The surface this binder covers is a small patch where a loop bearing glycine, methionine, phenylalanine and asparagine meets neighbouring helices that present leucines, a tyrosine and some polar side chains. It belongs to an ACB domain-containing protein from Synchytrium, and the sequence shown may be just one domain of it.

Target: MCCKRLLVRSWIGQRTPSARSIHHIKCADFIQRAPKEPAPGFKPLSNAQRLEFYAAYKQGTIGKNTTDKPGMFNLEGRYKWDAWTQLGDMTPEAAMQKYVDLAIPFLKQFAGMSDEDLDKYISTFKPESRQDEVKKLIAELKEFAATL

Starting minibinder, 73 residues: SFKELKKDLLDAIDDKIKLAEDMGPEEDVKIFKQFKKELEGTDDPKEARRIALKFMPDDFEEWLEEWRRRKAQ

Modelled complex:
């Protein structure tokens, strides 16, 4: 399946990433790594939102959906396929911007959490060895969210 | 066994109902609920196969083959 036709990424010295391309890369990384559990001041992504992120990511990285529609019993695959297909002829650049726009309000939740709420949230993670990882991740998320 | 197959298929249908309720059109919810109802109403493997092929004409056989593969492990 030939979905990757428009990216001129093979020659690195010819193109400087824009601030928006850098934000897209970082947003996608943080969306993948973000905690899934709710907390005071933090609402995790709904499945409908995940479809919007999926579609924008696929359109931004691959372009227009030309794949076959999944079968009836692969229902999640069908909903993903539909969401991607609905973006139609949206350019990869517009789709990357859409991804960033979707990510901003979600990621900014971490910037709004108090240190008290963050400490309490981190303490809920098990085993305790994971709490250090989550603490570091949230610190990175807060730092990144402040730049948006 | 058929009892195990029926249970695993009903469990899979329940997962699809939850997914459709969360992300899909209400028509999908109705379709999978009807599938569940009809499947629950029979203990006959031939009738259950007929029902499954009615609701999953394109991919039931693939699902069944994968299920058999999992049970062989």
């Amino acid at each position: 399946m030939c979905c990757k036709r428009l990216l001129v990424r093979s020659w690195i010295g010819q193109r400087t990433p824009s601030a928006r391309s850098i934000h897209h890369i970082k947003c996608a990384d943080f969306i993948q790594r973000a905690p899934k559990e709710p907390a005071p001041g933090f609402k995790p992504l709904s499945n409908a939102q995940r479809l919007e992120f999926y579609a924008a990511y696929k359109q931004g990285t691959i372009g227009k959906n030309t794949t076959d529609k999944p079968g009836m019993f692969n229902l999640e695959g069908r909903y993903k396929w539909d969401a991607w297909t609905q973006l139609g002829d949206m350019t990869p650049e517009a789709a990357m911007q859409k991804y960033v726009d979707l990510a901003i309000p979600f990621l900014k939740q971490f910037a709004g959490m108090s240190d008290e709420d963050l400490d309490k949230y981190i303490s809920t993670f098990k085993p305790e060895s994971r709490q250090d990882e989550v603490k570091k991740l949230i610190a990175e998320l807060k730092e990144f969210a402040a730049t948006l | 066994s058929f009892k195990e197959l029926k249970k695993d298929l009903l469990d899979a249908i329940d997962d699809k109902i939850k997914l459709a309720e969360d992300m899909g059109p209400e028509e999908d919810v109705k379709i999978f609920k009807q599938f569940k109802k009809e499947l629950e109403g029979t203990d006959d493997p031939k009738e259950a196969r007929r029902i499954a092929l009615k609701f999953m004409p394109d991919d039931f056989e693939e699902w069944l083959e994968e299920w058999r593969r999992r049970k062989a492990q």

All structures and effects on binding described here come from computational prediction, not from experiment.

At the outset, the binder surrounds the target's loop residue Phe73 with side chains from several segments, while the end of its first helix lies against the target's Asn47, Leu51 and Tyr79. Each design is made from the current lead, initially this starting sequence, and compared with it. Mutations are always in the binder.

What happens with methionine in place of Leu19, a first-helix residue resting on the target's Leu75, Glu76 and Tyr79? The mutation is predicted to be neutral, and the lead stays. Methionine keeps Leu75 and Glu76 but lets go of Tyr79, so a flexible hydrophobic chain of similar size seems an adequate substitute.

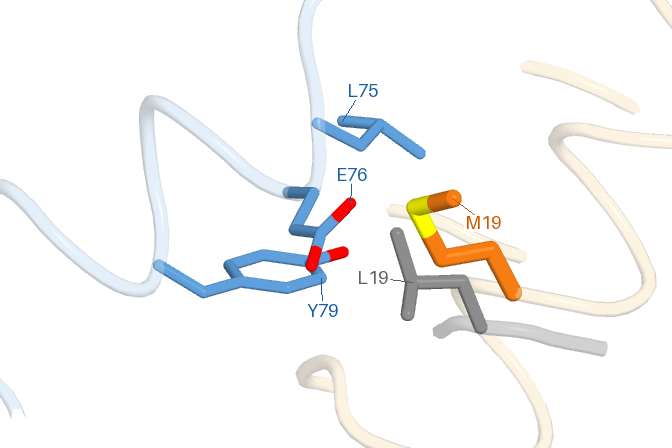
Methionine in place of Leu19 beside Leu75, Glu76 and Tyr79, with the old side chain gray, the new one orange and target residues blue. Each close-up shows one of several predicted models, with close polar atoms joined by dashes; only those that persist from model to model count as bonds in the text.

How about phenylalanine in place of Leu19, together with methionine in place of Asp28, which hydrogen-bonds to the target's Tyr79 from the second helix? This design is predicted to impair binding severely. The complex cannot be modelled reliably. The ring may be too bulky, or the missing hydrogen bond may matter, but the two cannot be separated.

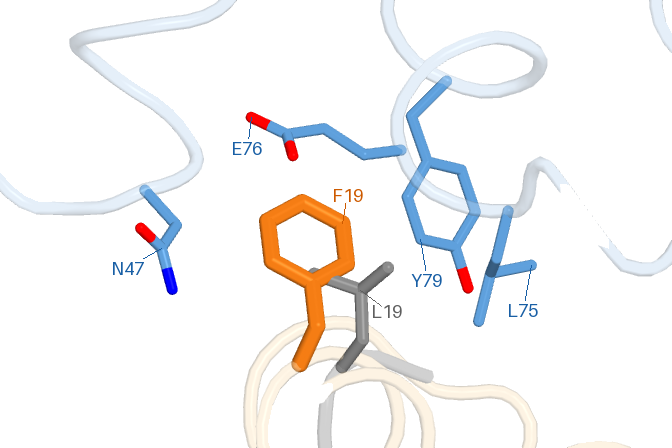
Phenylalanine in place of Leu19, with the target's Asn47, Leu75, Glu76 and Tyr79.

Can the binder take tyrosine in place of Met23 and glutamate in place of Asp59? Met23 touches the target's Asn47, Leu51 and Tyr79, while Asp59, in a binder loop, meets Gly71 and Phe73 and hydrogen-bonds to the backbone of Met72 and Phe73. The pair is predicted to be damaging. With the binder's placement now uncertain, either a crowded ring or an overlong acid could be responsible.

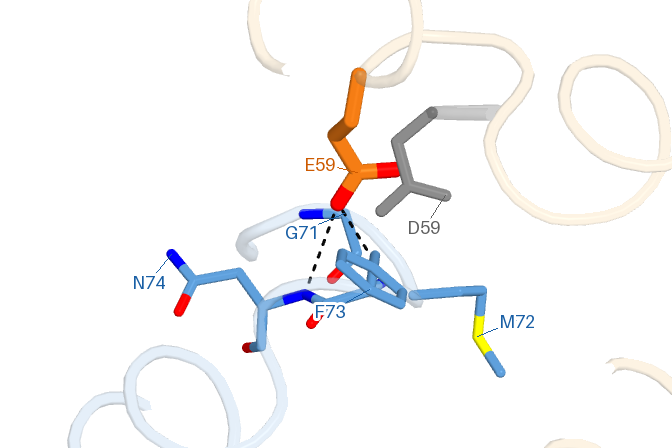
Glutamate in place of Asp59, with the target's Gly71, Met72, Phe73 and Asn74.

What follows from leucine in place of Lys16 and alanine in place of Asp59? Lys16, on the first helix, lies along the target's Phe73 and Leu75 and, like Asp59, hydrogen-bonds to the backbone of Phe73. The combination is predicted to be strongly deleterious, and no dependable arrangement emerges. Neither new side chain can hydrogen-bond, which plausibly leaves the target loop unanchored.

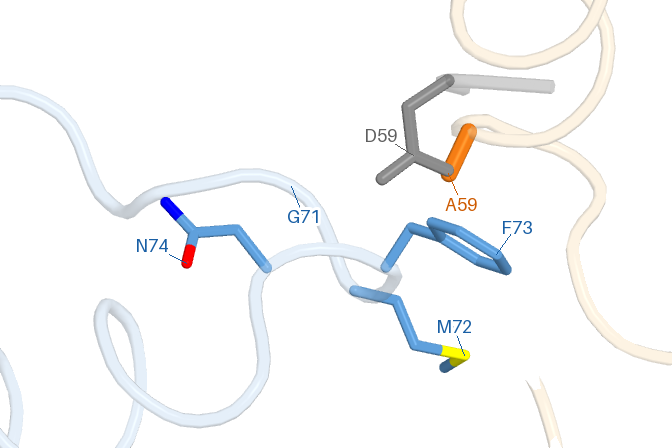
Alanine in place of Asp59, with the target's Gly71, Met72, Phe73 and Asn74.

Is alanine in place of Leu19 enough to face the target's Leu75, Glu76 and Tyr79? It is predicted to impair binding. There is no trustworthy structure to inspect, but a methyl group probably cannot fill the space that leucine or methionine occupies.

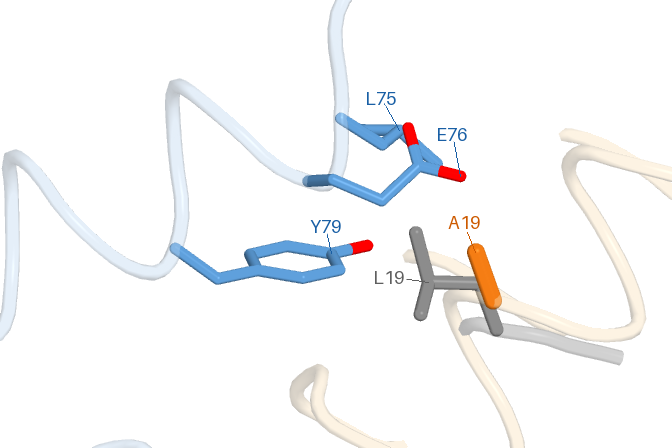
Alanine in place of Leu19, with the target's Leu75, Glu76 and Tyr79.

What does arginine in place of Lys16 do where the lysine meets the target's Phe73 and Leu75? The exchange is predicted to be tolerated, with no gain to carry forward. Arginine retains both contacts and the backbone hydrogen bond, presumably because it too offers a long stem tipped with a charged donor.

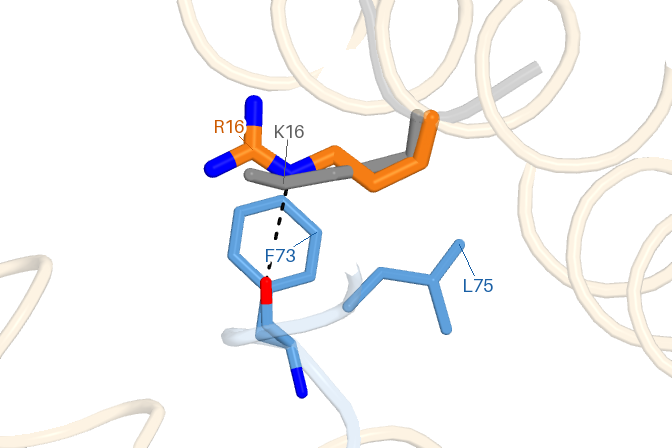
Arginine in place of Lys16, with the target's Phe73 and Leu75.

And lysine in place of Pro25, which touches the target's Tyr79 from the loop after the first helix? This is predicted to be advantageous, and the design becomes the current lead. Lysine still touches Tyr79, while the binder's Asp22 loses its close packing against Asn47. These contacts do not explain the gain, though removing proline may let the loop settle more comfortably.

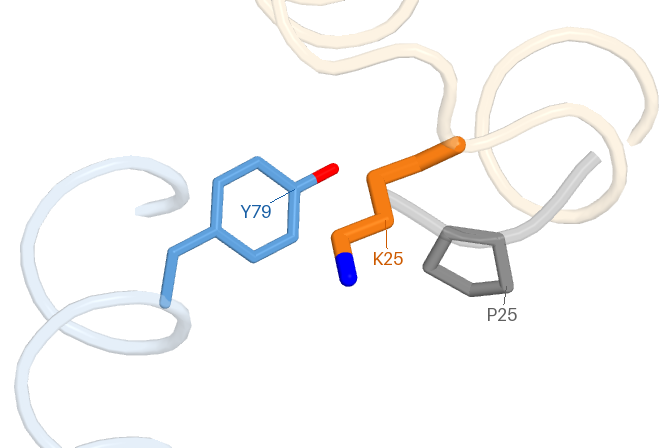
Lysine in place of Pro25, with the target's Tyr79.

What should we expect from leucine in place of Phe60, a fourth-helix residue with no consistent target contact? The mutation is predicted to improve binding and joins Lys25 in the current lead. Leu60 also stays clear of the target, but the binder's Leu19 now reaches Asn47. The effect is probably indirect, perhaps a repacking of the binder's helices.

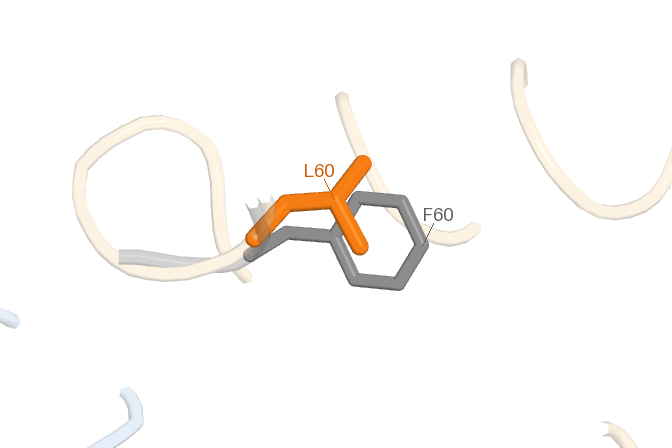
Leucine in place of Phe60, with the old binder laid onto the new pose and no target residue near enough to draw.

How does the current lead respond to valine in place of Phe35, which here meets the target's Phe73 from the second helix? The predicted effect is deleterious. Valine makes no lasting target contact, the binder's Ala12 and Ile13 lose Phe73, and Leu19 loses Asn47. New contacts, from Phe32 and Met56 to the target's Met72 and from Leu60 to Phe73, do not compensate. The large ring likely helps shape the pocket around Phe73.

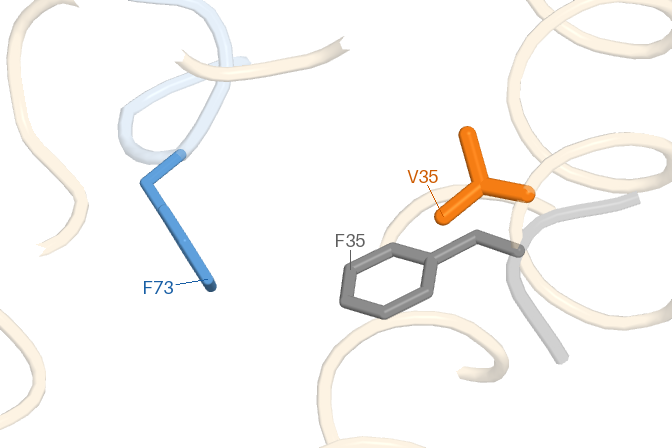
Valine in place of Phe35, with the target's Phe73.

What comes of glycine in place of Leu19 with serine in place of Ala20? Leu19 now touches the target's Asn47, Leu75, Glu76 and Tyr79, whereas Ala20 only grazes Leu75 and Tyr79. Together they are predicted to be highly damaging, leaving the complex ill defined. Glycine removes the hydrophobic side chain and tends to loosen helices, although serine may share the blame.

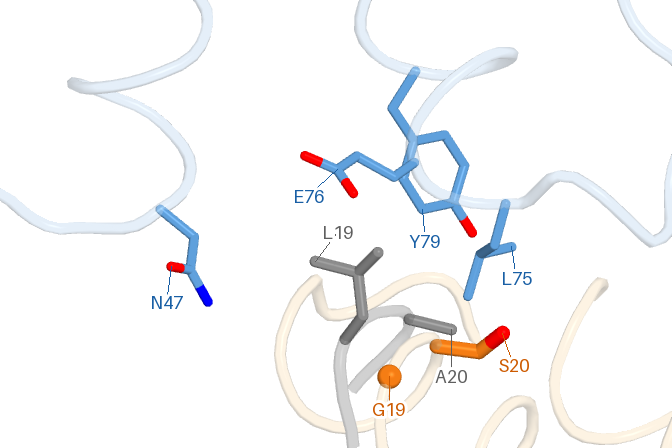
Glycine in place of Leu19 and serine in place of Ala20, with the target's Asn47, Leu75, Glu76 and Tyr79.

Given that light touch on the target's Leu75 and Tyr79, what about glutamate in place of Ala20 alone? Binding is predicted to be greatly impaired. The binder cannot be positioned with confidence, possibly because a larger, charged group is forced into a tight, mostly nonpolar space.

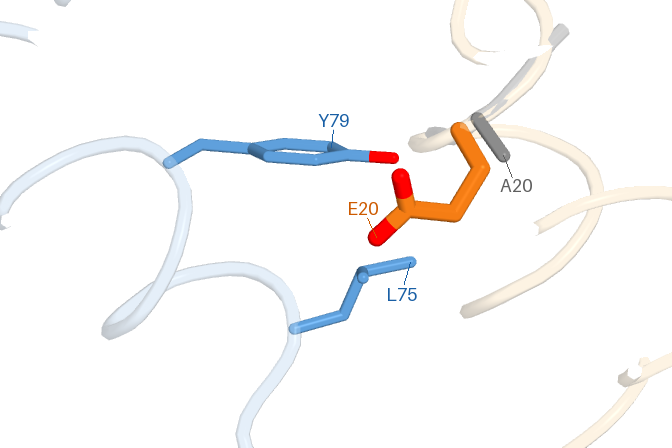
Glutamate in place of Ala20, laid onto the earlier design's pose, with the target's Leu75 and Tyr79.

Where do we get with alanine in place of Lys18 and leucine in place of Met23? Lys18 has no regular target partner, and Met23 now contacts Asn47, Ala48, Leu51 and Tyr79. This design is predicted to be beneficial, and both mutations enter the current lead. Ala18 remains off the target and Leu23 keeps the same partners, so the contacts leave the gain unexplained. Leucine's lower flexibility or alanine's preference for helices could help, but neither mutation is tested alone.

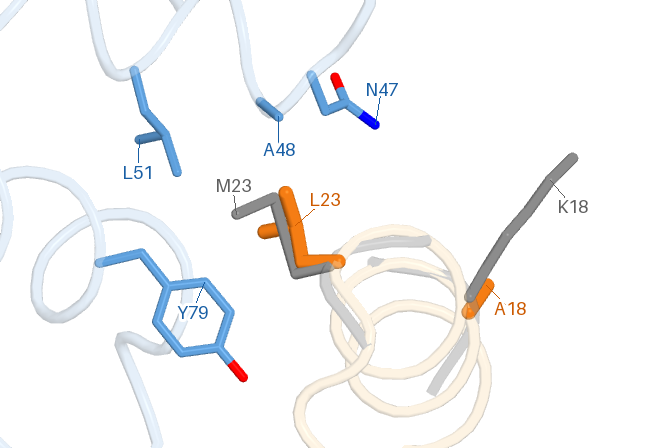
Leucine in place of Met23 and alanine in place of Lys18, with the target's Asn47, Ala48, Leu51 and Tyr79.

What does leucine in place of Lys16 do by itself, at the position that touches the target's Leu75 and hydrogen-bonds to Phe73? It is predicted to be severely damaging, even with Asp59 intact. No credible complex results. Since arginine is tolerated, the likely missing ingredient is a long reach ending in a hydrogen-bond donor.

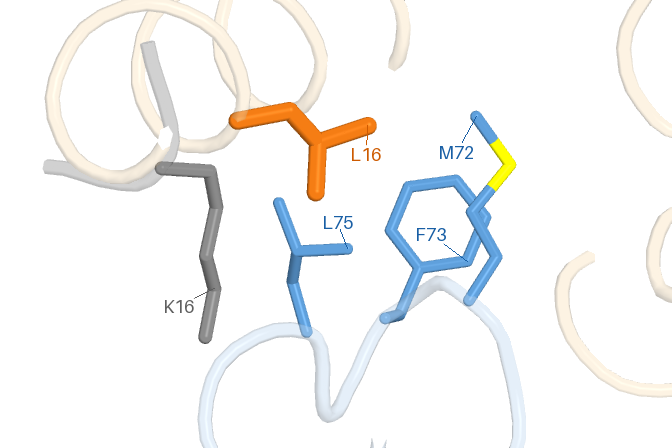
Leucine in place of Lys16, with the target's Met72, Phe73 and Leu75.

Does isoleucine in place of Lys16 behave differently against the same Phe73 and Leu75? It too is predicted to impair binding drastically, and the placement is again unreliable. A second hydrophobic shape giving the same result strengthens the inference that nonpolar contact cannot replace the bond to the target's backbone.

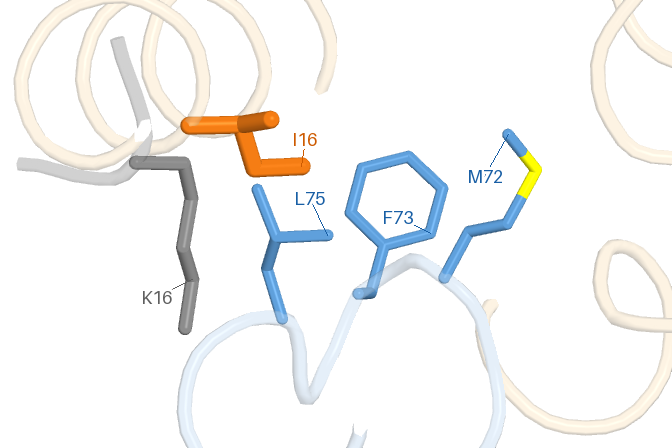
Isoleucine in place of Lys16, with the target's Met72, Phe73 and Leu75.

What is the effect of glutamine in place of Phe32, a second-helix residue now lying against the target's Phe73 and Leu75? The prediction is neutral, so phenylalanine stays. Glutamine maintains both contacts, and the binder's Pro57 picks up Met72. This position apparently needs no aromatic ring.

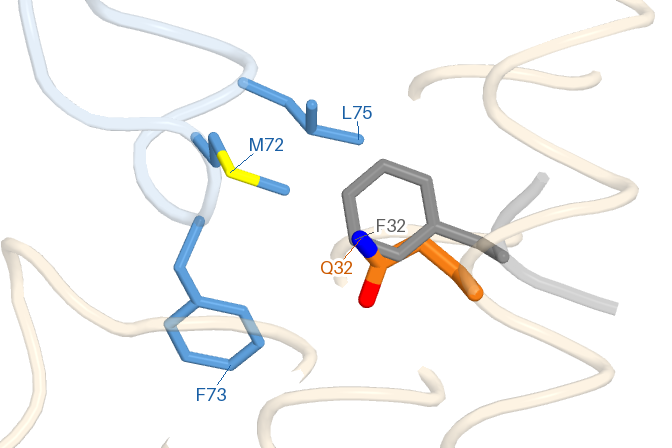
Glutamine in place of Phe32, with the target's Met72, Phe73 and Leu75.

How does a design fare with isoleucine in place of Leu9 and threonine in place of Leu23? From opposite ends of the first helix, Leu9 touches the target's Phe73, and Leu23 covers Asn47, Ala48, Leu51 and Tyr79. These mutations are predicted to be deleterious. Ile9 merely brushes Phe73, Thr23 keeps only Tyr79, and the binder's Asp22 loses its hydrogen bond to Asn47. Leu19 gains Leu75, and Ile31 and Phe32 gain Met72, without making up the loss. Threonine's short reach is a plausible cause, but isoleucine may contribute.

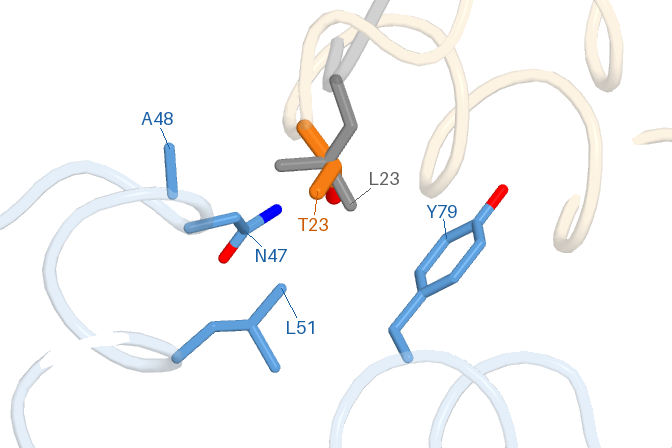
Threonine in place of Leu23, with the target's Asn47, Ala48, Leu51 and Tyr79.

Would leucine in place of Ala20 suit the spot where alanine skims the target's Leu75 and Tyr79? It is predicted to be very damaging, and the binding arrangement is left in doubt. Because both a charged and a hydrophobic replacement fare so poorly, size is the likelier problem, whether against the target or within the binder.

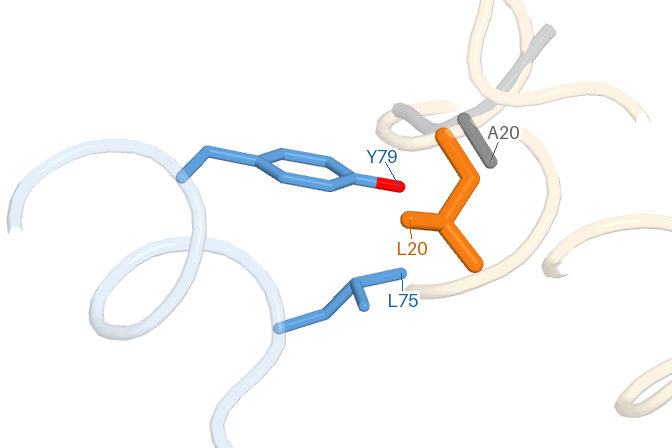
Leucine in place of Ala20, laid onto the earlier design's pose, with the target's Leu75 and Tyr79.

What about asparagine in place of Asp59, which touches the target's Gly71 and Phe73 and hydrogen-bonds to the loop backbone? The mutation is predicted to be tolerated, and the current lead stands. Asparagine preserves those contacts and the bonds to Met72 and Phe73, suggesting that length and hydrogen bonding count for more than charge.

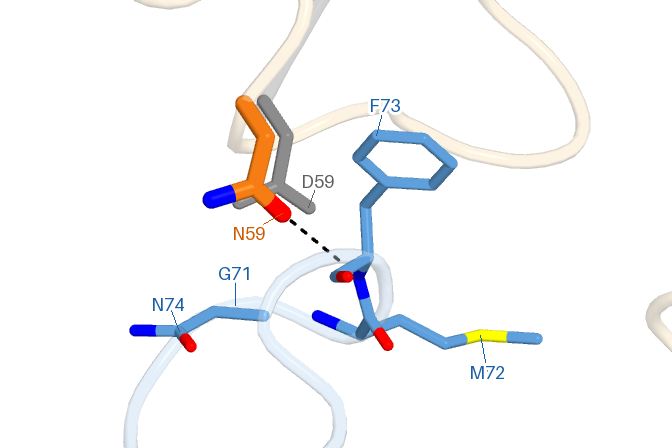
Asparagine in place of Asp59, with the target's Gly71, Met72, Phe73 and Asn74.

The best design overall carries Ala18, Leu23, Lys25 and Leu60. Its interface is modelled with confidence, and it is predicted to bind far better than the starting design.

Best design: SFKELKKDLLDAIDDKIALAEDLGKEEDVKIFKQFKKELEGTDDPKEARRIALKFMPDDLEEWLEEWRRRKAQ

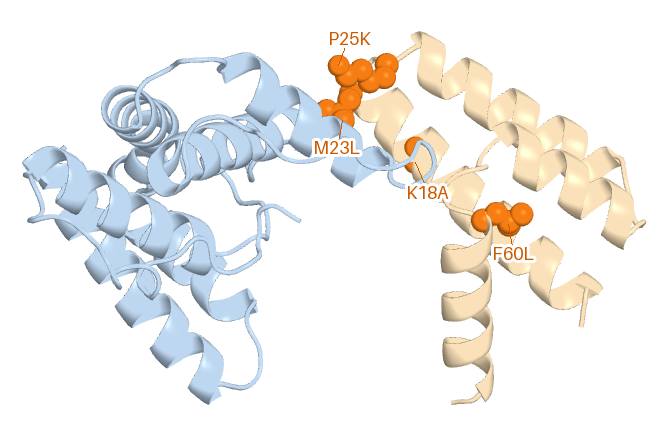
The whole final complex, with the target pale blue, the binder pale orange and side chains that differ from the start as orange spheres.

For this target, the predictions favor enclosing Phe73 with the binder's Leu9, Ala12, Ile13, Phe32, Phe35, Met56 and Trp63, keeping bulk at position 35 while position 32 can be glutamine. They favor holding that loop's backbone with lysine or arginine at binder position 16 and aspartate or asparagine at 59. Against the target's helices, they favor leucine or methionine at 19 and 23, with a small alanine at 20, alongside hydrogen bonds from Asp22 to the target's Asn47 and from Asp28 to Tyr79, neither tested in isolation. Lysine at 25 and leucine at 60 are also favored, probably for indirect reasons. The changes they argue against are branched hydrophobic residues at 16, large side chains at 20, and shrinking the side chain at 19 or 35.